Side-chain changes in a minibinder against a lipocalin-like protein

The chosen site on the target, a lipocalin-like domain-containing protein from Bacteroidota, posed a problem of mixed chemistry. Aromatic and aliphatic side chains lay among charged and polar ones, so a 63-residue minibinder had to cover nonpolar surface without leaving polar groups buried and unpaired. All structures and binding effects reported here were computed, and none was measured.

Target sequence: MLLLGLFCGCTHTETVVYTPPQNIETLIAGDSTKVWKLAKRFNGATRMNMEGCFMSYRQSFTRSKTVSDTNGLHKNCGESVVGQWEITADSIGHHYIKIKSDQYPSLLNQPQDFKLFKILYASQDSLQLSFVHNQFGTRRRITDLLVREDLVVEDRNFHH

Starting binder sequence: MKLIKVYKVRDEDNRKYDLEVYEDDDGKLYTSIWGGIWPKIINKKFDSLDEVIKYLRKNYKFE

Predicted starting complex, target first:
């Protein structure tokens, strides 16, 4: 079956292969450092409320391949993750931001010190990532719509 | 394990969180708080929902 990319907008199908632009590392880290904020997060098909720590979350990527976030600067938001990043691809052609951090085994209750964030879309203004989170044997596919820090996002503080 | 309950809670700064309660096959309860990008796991097992509320009410208001 031929998939022609007919899924416009925010599709989360596992069968769609997105090939990032050749300048993907510059899109992620800018010229030296680039800061991203969370515009939306989905748990499966359900949009999550953007409250508390989600609103304050900032993630910084550098050209020197470091990554950090701001969680630890905010009470009850958990620790900041500090680590290294790189772009990887699998045999099917999906591309990932691989983040390696010594904090991941304890933070995520997993043996690995890395996590793969599938790149669904990347542009100068937007970074759409998807990953599986496993907690107490319950698996969830999380999709993050990140935007560069300085953009105004309407309805970012989403509440039901 | 399976998720059996979700509480809406607030910290002393009035920030909202989802507190999830999971139950294992032996009936022990485990909790985590979805207040940030990664859930915070409470390193304590509980025998009942009443025990969960009693313990966490020290730092959170339940709604």
């Amino acid at each position: 079956m031929l998939l022609l990319g007919l899924f416009c907008g925010c599709t989360h199908t596992e069968t769609v292969v997105y090939t990032p632009p050749q300048n993907i590392e510059t899109l992620i880290a800018g010229d030296s450092t680039k800061v991203w904020k969370l515009a939306k997060r989905f748990n499966g098909a359900t949009r999550m409320n953007m409250e508390g720590c989600f609103m304050s979350y900032r993630q910084s990527f550098t050209r020197s391949k470091t990554v950090s976030d701001t969680n630890g600067l905010h009470k009850n938001c958990g620790e900041s993750v500090v680590g290294q990043w790189e772009i990887t691809a699998d045999s099917i052609g999906h591309h990932y931001i691989k983040i390696k951090s010594d904090q991941y085994p304890s933070l995520l209750n997993q043996p690995q010190d890395f996590k793969l964030f599938k790149i669904l879309y990347a542009s100068q203004d937007s970074l759409q990532l998807s990953f599986v989170h496993n907690q107490f044997g319950t698996r969830r596919r999380i999709t993050d719509l990140l935007v560069r820090e300085d953009l105004v996002v309407e309805d970012r503080n989403f509440h039901h | 394990m399976k998720l059996i309950k979700v509480y809406k809670v607030r910290d002393e700064d009035n920030r909202k969180y989802d507190l999830e309660v999971y139950e294992d096959d032996d009936g022990k309860l485990y909790t985590s708080i979805w207040g940030g990008i990664w859930p915070k796991i409470i390193n304590k097992k509980f025998d009942s929902l009443d025990e969960v509320i009693k313990y966490l009410r020290k730092n959170y208001k339940f709604e």

Each variant was built on the running best, initially the starting binder, and compared with it. Mutations always refer to the binder.

In the I37D variant, predicted recognition of the target was poorer. Ile37, in a binder loop, had rested against the target's Arg41, Phe54 and Tyr57, with a backbone hydrogen bond to Arg41. The variant could not be placed reliably on the target. Burying a carboxylate beside aromatic rings probably cost more than the nearby arginine could repay.

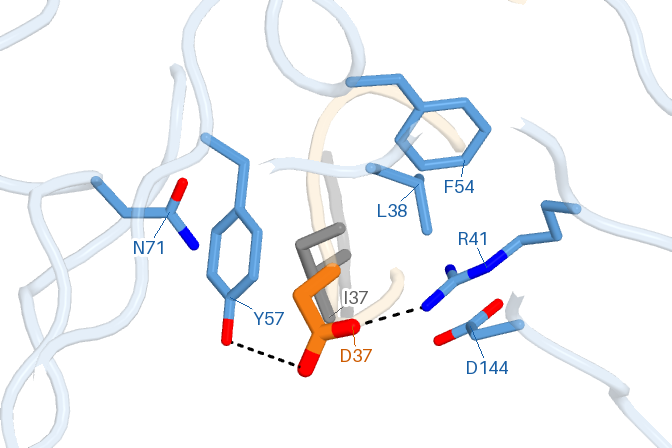
I37D near target Arg41, Phe54 and Tyr57, with the old side chain in gray, the new one in orange and target residues in blue. Only one of the repeated predictions is pictured each time, with dashes for its possible hydrogen bonds; the text goes by what most predictions agree on, which may be fewer bonds.

When the binder underwent S32H, its complex was predicted to form less readily. Ser32, on the binder's third strand, had hydrogen-bonded to target Gln135. No dependable model of the new complex emerged, but an imidazole ring may have been too bulky for a space that suited a small hydroxyl.

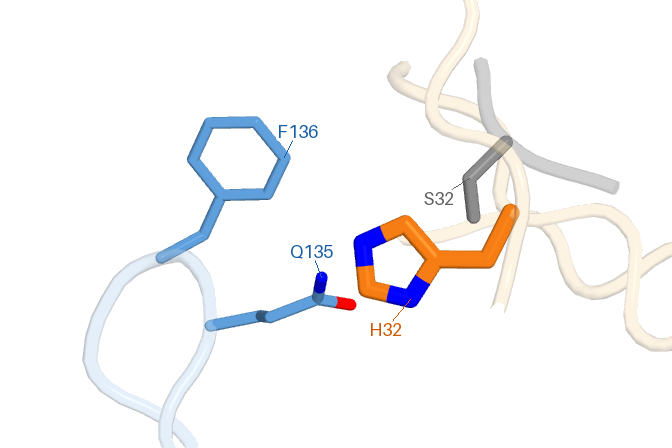
S32H beside target Gln135 and Phe136.

With I37Y present, the binder's modelled hold on the target stayed about the same. Tyr37 kept the backbone hydrogen bond and the contacts with target Arg41 and Tyr57, giving up Phe54 while gaining a hydrogen bond to Asp144. The exchange appeared even, and Ile37 was retained.

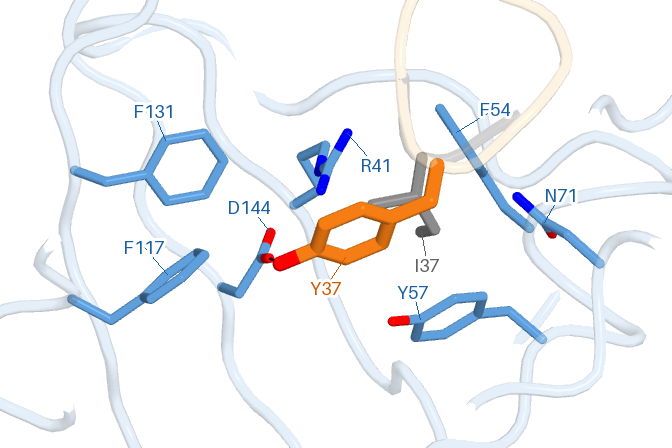
I37Y among target Arg41, Phe54, Tyr57 and Asp144.

Introducing G36Y improved predicted binding. Gly36, in the same binder loop, had only grazed the target's Arg41, Cys53 and Phe54. Tyrosine extended the reach to Asn76 and Cys77, although all of these contacts were faint. The ring may have covered additional surface or restricted a flexible loop. G36Y was carried forward.

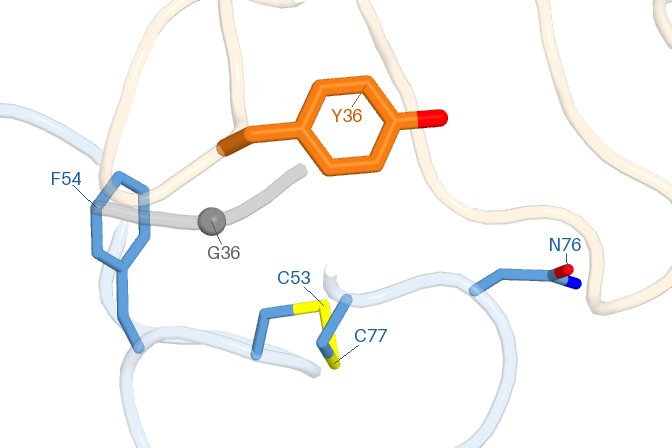
G36Y near target Cys53, Phe54, Asn76 and Cys77.

Given R15Y+T31A, the variant was expected to surpass the running best. On the binder's second strand, Arg15 had lain against target Gly52 and hydrogen-bonded to the Lys75 backbone. Tyr15 gave up that bond and lay across Glu51 and Gly52. Position 31, on the third strand, merely brushed target Phe136 as either threonine or alanine. The gain could not be assigned to one mutation, and both were kept.

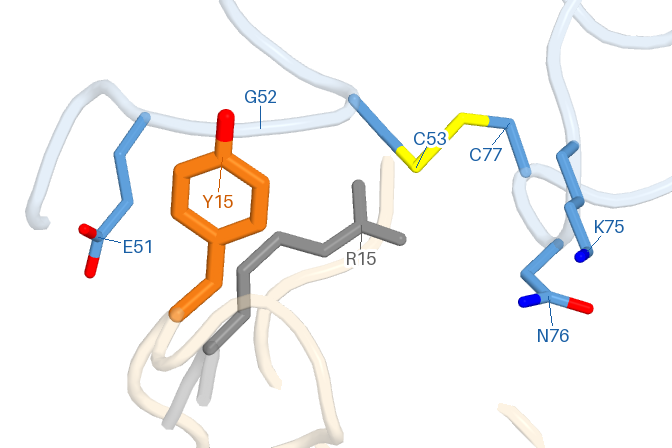
R15Y near target Glu51, Gly52 and Lys75.

The computed interaction between the target and the Y30H variant was essentially unaffected. Histidine, on the binder's third strand, leaned on target Phe136 as tyrosine had, so a smaller, more polar ring seemed adequate in this background. Tyr30 stayed in the running best.

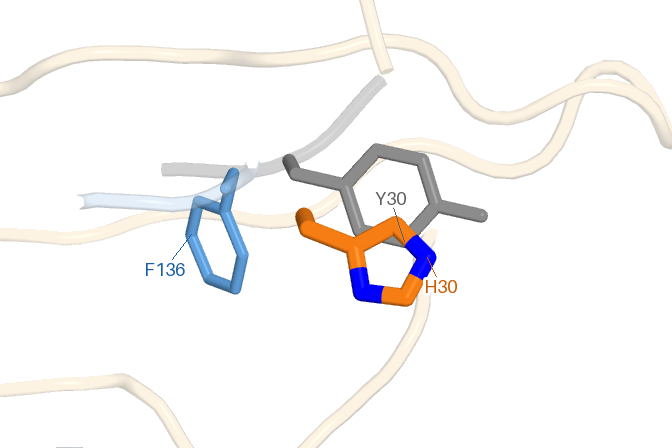
Y30H beside target Phe136.

In the Y15R+Y30H+I37M variant, predicted recognition was much poorer. Arg15 contacted target Gly52 and His74 in place of Glu51 and Gly52, while His30 stayed against Phe136. Met37 kept the backbone hydrogen bond, but its side chain met target Arg41 and Tyr57 instead of Phe54 and Tyr57. Elsewhere, the binder's Lys16 and Lys40 lost hydrogen bonds to the target and Gly35 gained one. Weaker coverage of Phe54 may have contributed, although Tyr37 had lost that contact without penalty. The cause remained unresolved, and the variant was dropped.

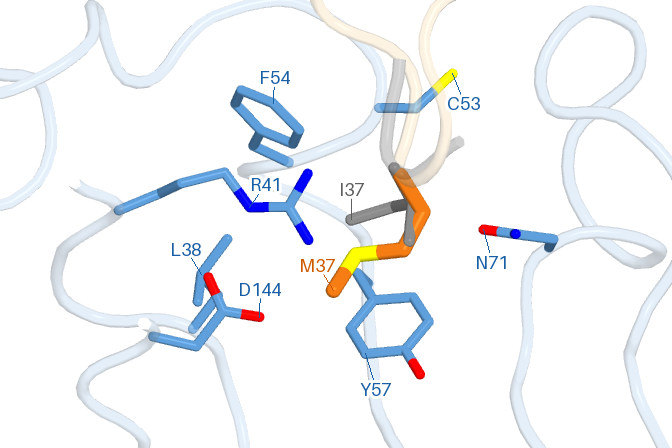
I37M among target Arg41, Phe54 and Tyr57.

When the binder underwent Y15R+Y17F+W38F, its complex was predicted to form more readily. Tyr17, on the second strand, had made no persistent contact with the target, whereas Phe17 settled against Gly52 and Cys53. Phe38, in the binder loop, kept the tryptophan's contacts with target Leu107, Leu108, Lys115, Phe117 and Phe131, and added Tyr104. The restored Arg15 met target Gly52 and Cys77, and the binder's Asp11 and Glu12 came against Asn76. Both phenylalanines shed a polar group, which plausibly suited their surroundings, but no mutation was tested separately. This variant became the running best.

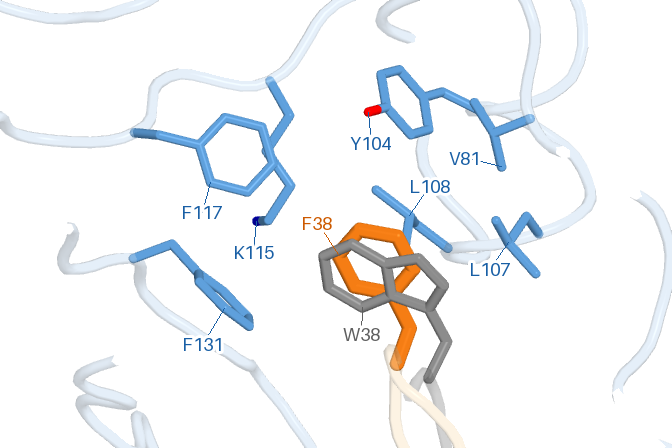
W38F among target Tyr104, Leu107, Leu108, Lys115, Phe117 and Phe131.

With Y30H present in this new background, the modelled hold loosened sharply. His30 still touched target Phe136, but the binder's Lys16 and Gly35 lost their backbone hydrogen bonds to target Gly52 and Cys53, and Phe17 left Gly52. The local contact did not explain why a previously neutral mutation was now costly. Its effect evidently depended on the rest of the binder, perhaps through a shift in how the whole sheet sat.

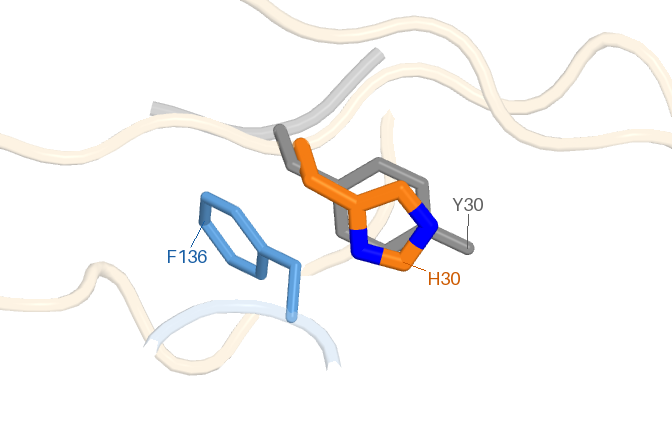
Y30H next to target Phe136.

Introducing D11N+I37V+F38Q greatly weakened predicted binding. Gln38 hydrogen-bonded to target Lys115 but abandoned the nonpolar pocket that phenylalanine had occupied. Val37 preserved the isoleucine's contacts. Asn11, on the first strand, scarcely reached target Asn76, and the binder's Glu12 lost its salt bridge to Lys75. Vacating the pocket seemed the likeliest cause, though it was not isolated.

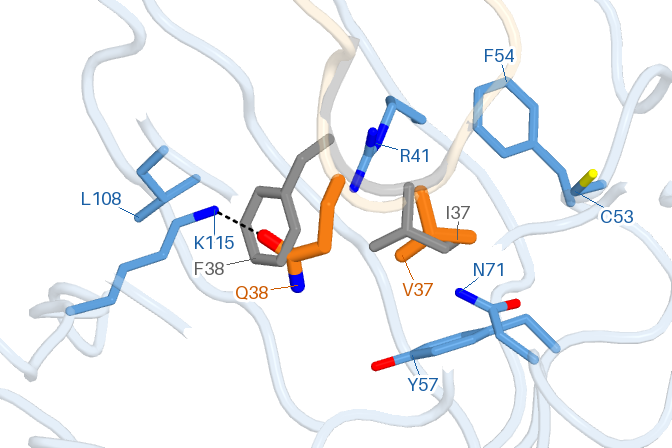
F38Q and I37V with target Arg41, Phe54, Tyr57, Leu108 and Lys115.

Given F17K, the variant was expected to fall far short of the running best. Lysine made no lasting contact where phenylalanine had covered target Gly52 and Cys53. The binder's Asp11 and Glu12 also withdrew from target Asn76, and the salt bridge to Lys75 disappeared. A nonpolar ring at position 17 therefore appeared to support the neighboring polar contacts as well as its own.

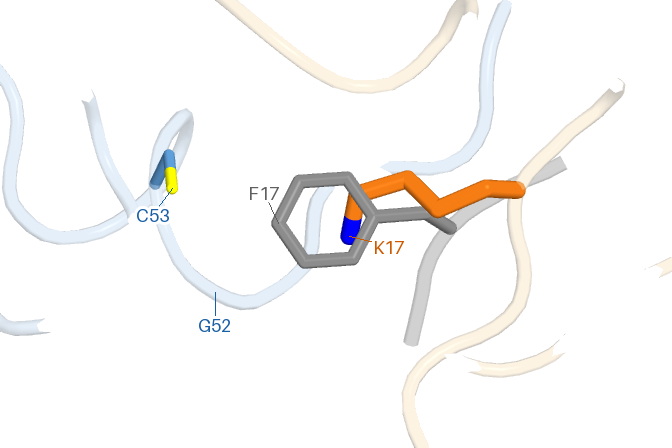
F17K beside target Gly52 and Cys53.

The computed interaction with the E12K+Y36G+F38W variant suffered heavily. Glu12, in a binder loop, had formed a salt bridge with target Lys75 and a hydrogen bond with Asn76. Lys12 kept neither, as might be expected of a like charge. Tyr36 had by now come to rest on target Cys53 and Cys77, whereas glycine made only glancing contacts. Trp38 still occupied the pocket, touching target His133 instead of Tyr104. The loss could not be apportioned among the mutations.

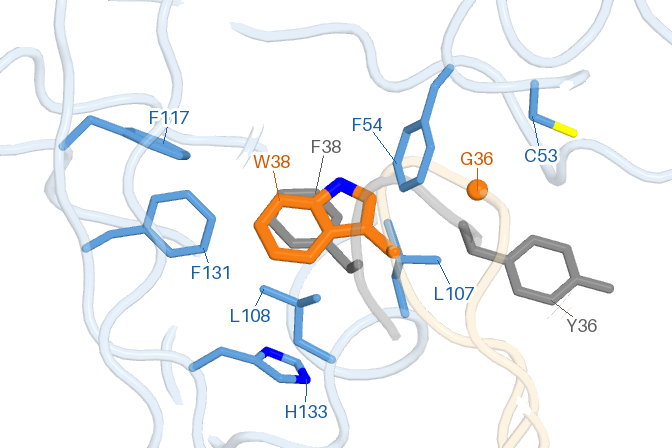
F38W and Y36G with target Cys53, Phe54, Leu107, Leu108, Phe117, Phe131 and His133.

In the P39V variant, predicted recognition was far poorer. The binder's Pro39 had sat against target His133, and with valine the arrangement of the complex became uncertain. Because valine is also small and nonpolar, the missing property was probably proline's constraint on the backbone, which may have aimed Phe38 into its pocket.

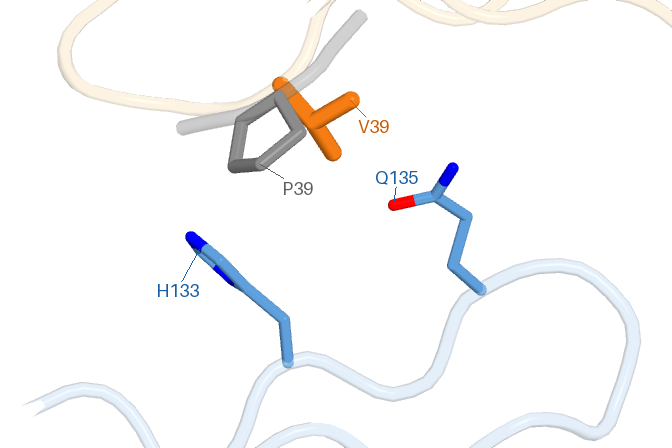
P39V near target His133 and Gln135.

When the binder underwent D13E+Y36M, its complex was predicted to form much less readily. Loop position 13 remained at the fringe, near target Lys75, and Met36 touched target Cys53 and Cys77 just as tyrosine had. Some contacts were gained, including a hydrogen bond from binder Asp11 to target Asn76, but the binder's Lys16 and Phe17 lost their backbone hydrogen bond and ring contact, respectively, with Gly52. A flexible chain may have braced this region less well than a ring, although the contacts at the mutated positions did not account for the decline.

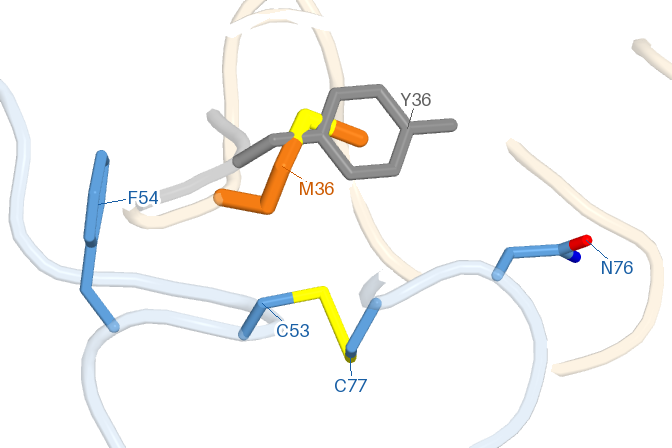
Y36M near target Cys53, Asn76 and Cys77.

With M1Y+F17S present, the modelled hold loosened markedly. Tyr1, at the binder's N-terminus, met target Phe136 as methionine had. Ser17 lost contact with target Gly52 and Cys53, while the binder's Asp11 and Glu12 left Asn76 and Arg15 left Cys77. The resemblance to F17K pointed to position 17, without excluding an effect of M1Y.

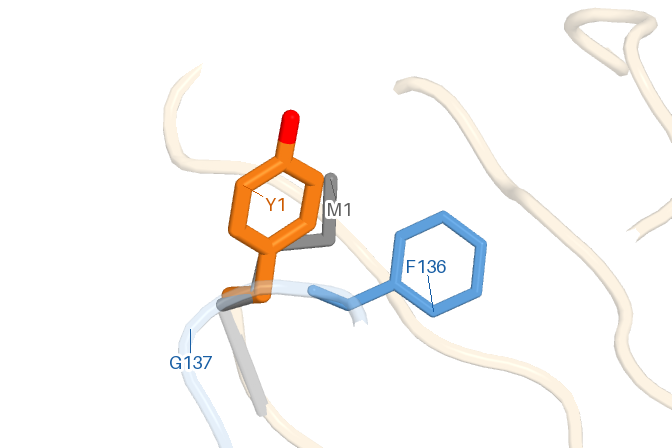
M1Y near target Phe136 and Gly137, with the old binder laid onto the new pose.

Introducing E12S+E20Q+Y36E severely weakened predicted binding, and no trustworthy binding geometry was obtained. The mutations removed the charges that had paired binder Glu12 with target Lys75 and, on the second strand, Glu20 with Arg140. They also replaced the ring lying on target Cys53 and Cys77 with a carboxylate. Any of these changes could have contributed.

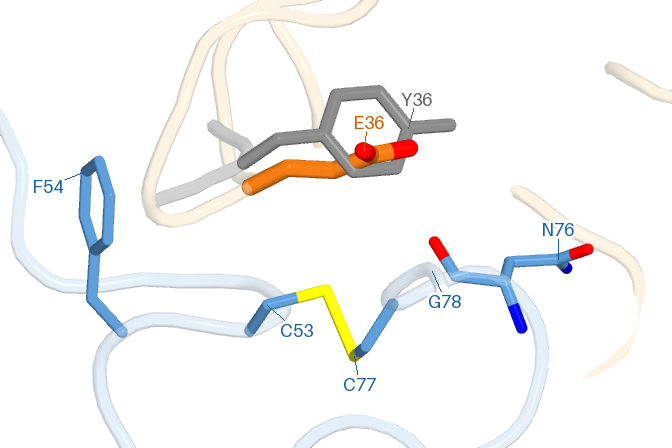
Y36E near target Cys53, Phe54, Asn76 and Cys77.

Given E12Y, the variant was expected to fall short of the running best. Tyrosine found no stable partner in place of the glutamate's bonds to target Lys75 and Asn76. The binder's backbone hydrogen bonds to target Gly52 and Cys53 were also lost, as was the contact between Phe17 and Gly52. This polar edge appeared to need a complementary charge more than added bulk.

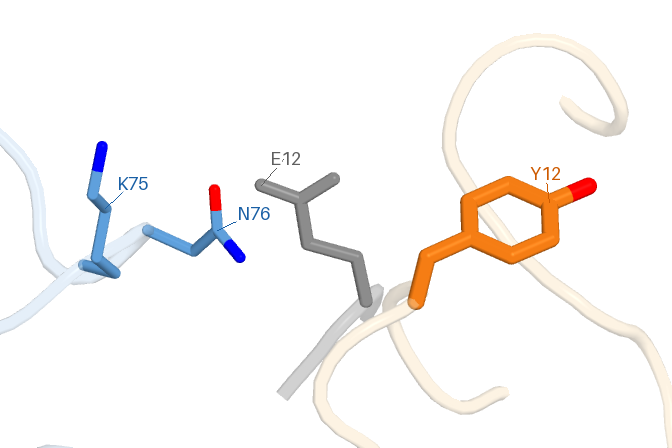
E12Y beside target Lys75 and Asn76.

The computed interaction with the F17S+I41S variant suffered greatly, and its position on the target was poorly defined. Binder Phe17 had covered target Gly52 and Cys53, and Ile41, in a binder loop, had lain against His133, Gln135 and Phe136. Small polar serines probably left both surfaces uncovered. Since the other variants lacking this phenylalanine through a polar replacement had also fared badly, the cost of I41S itself remained unknown.

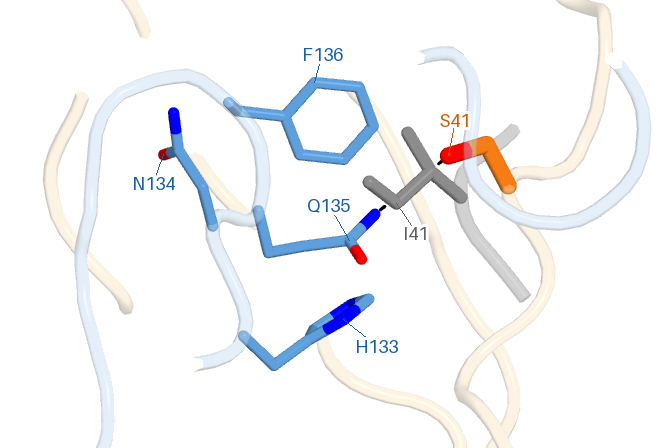
I41S near target His133, Gln135 and Phe136.

The best design overall was the one reached with Y15R+Y17F+W38F, which differed from the starting binder by Y17F+T31A+G36Y+W38F. It was predicted to bind far better than the start, and its interface was modelled with confidence.

Final binder sequence: MKLIKVYKVRDEDNRKFDLEVYEDDDGKLYASIWGYIFPKIINKKFDSLDEVIKYLRKNYKFE

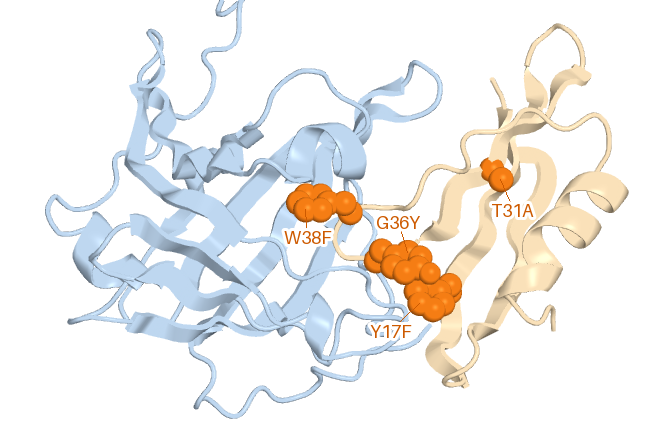
The final complex, with the target in pale blue, the binder in pale orange and the side chains that differ from the start as orange spheres.

Taken together, the predictions favored a binder that presented a shaped, nonpolar loop to this target. That loop carried tyrosine at position 36 over target Cys53 and Cys77, isoleucine or tyrosine at 37 against Tyr57, an aromatic ring at 38 in the pocket lined by Leu107, Leu108, Phe117 and Phe131, and proline at 39 beside His133. Binder Phe17 was favored over target Gly52 and Cys53, next to backbone hydrogen bonds made by Lys16 and Gly35. Around target Gln135 and Phe136, the predictions supported a small hydrogen-bonding residue at binder position 32 and tyrosine as the safer ring at 30. Binder Trp34 and Ile41 also made broad contacts, but neither was varied alone.

At the polar edges, the models favored binder Glu12 opposite target Lys75, and the best design retained Glu20 opposite Arg140. The changes to avoid, as predicted, were charged or small polar residues at binder positions 17 and 37, bulk at 32, and loss of the proline at 39 or the acid at 12. Polar replacements at 36 and 38 also appeared unfavorable, though they were seen only in combination. Finally, Y30H indicated that a mutation tolerated in one background could not be assumed safe in another.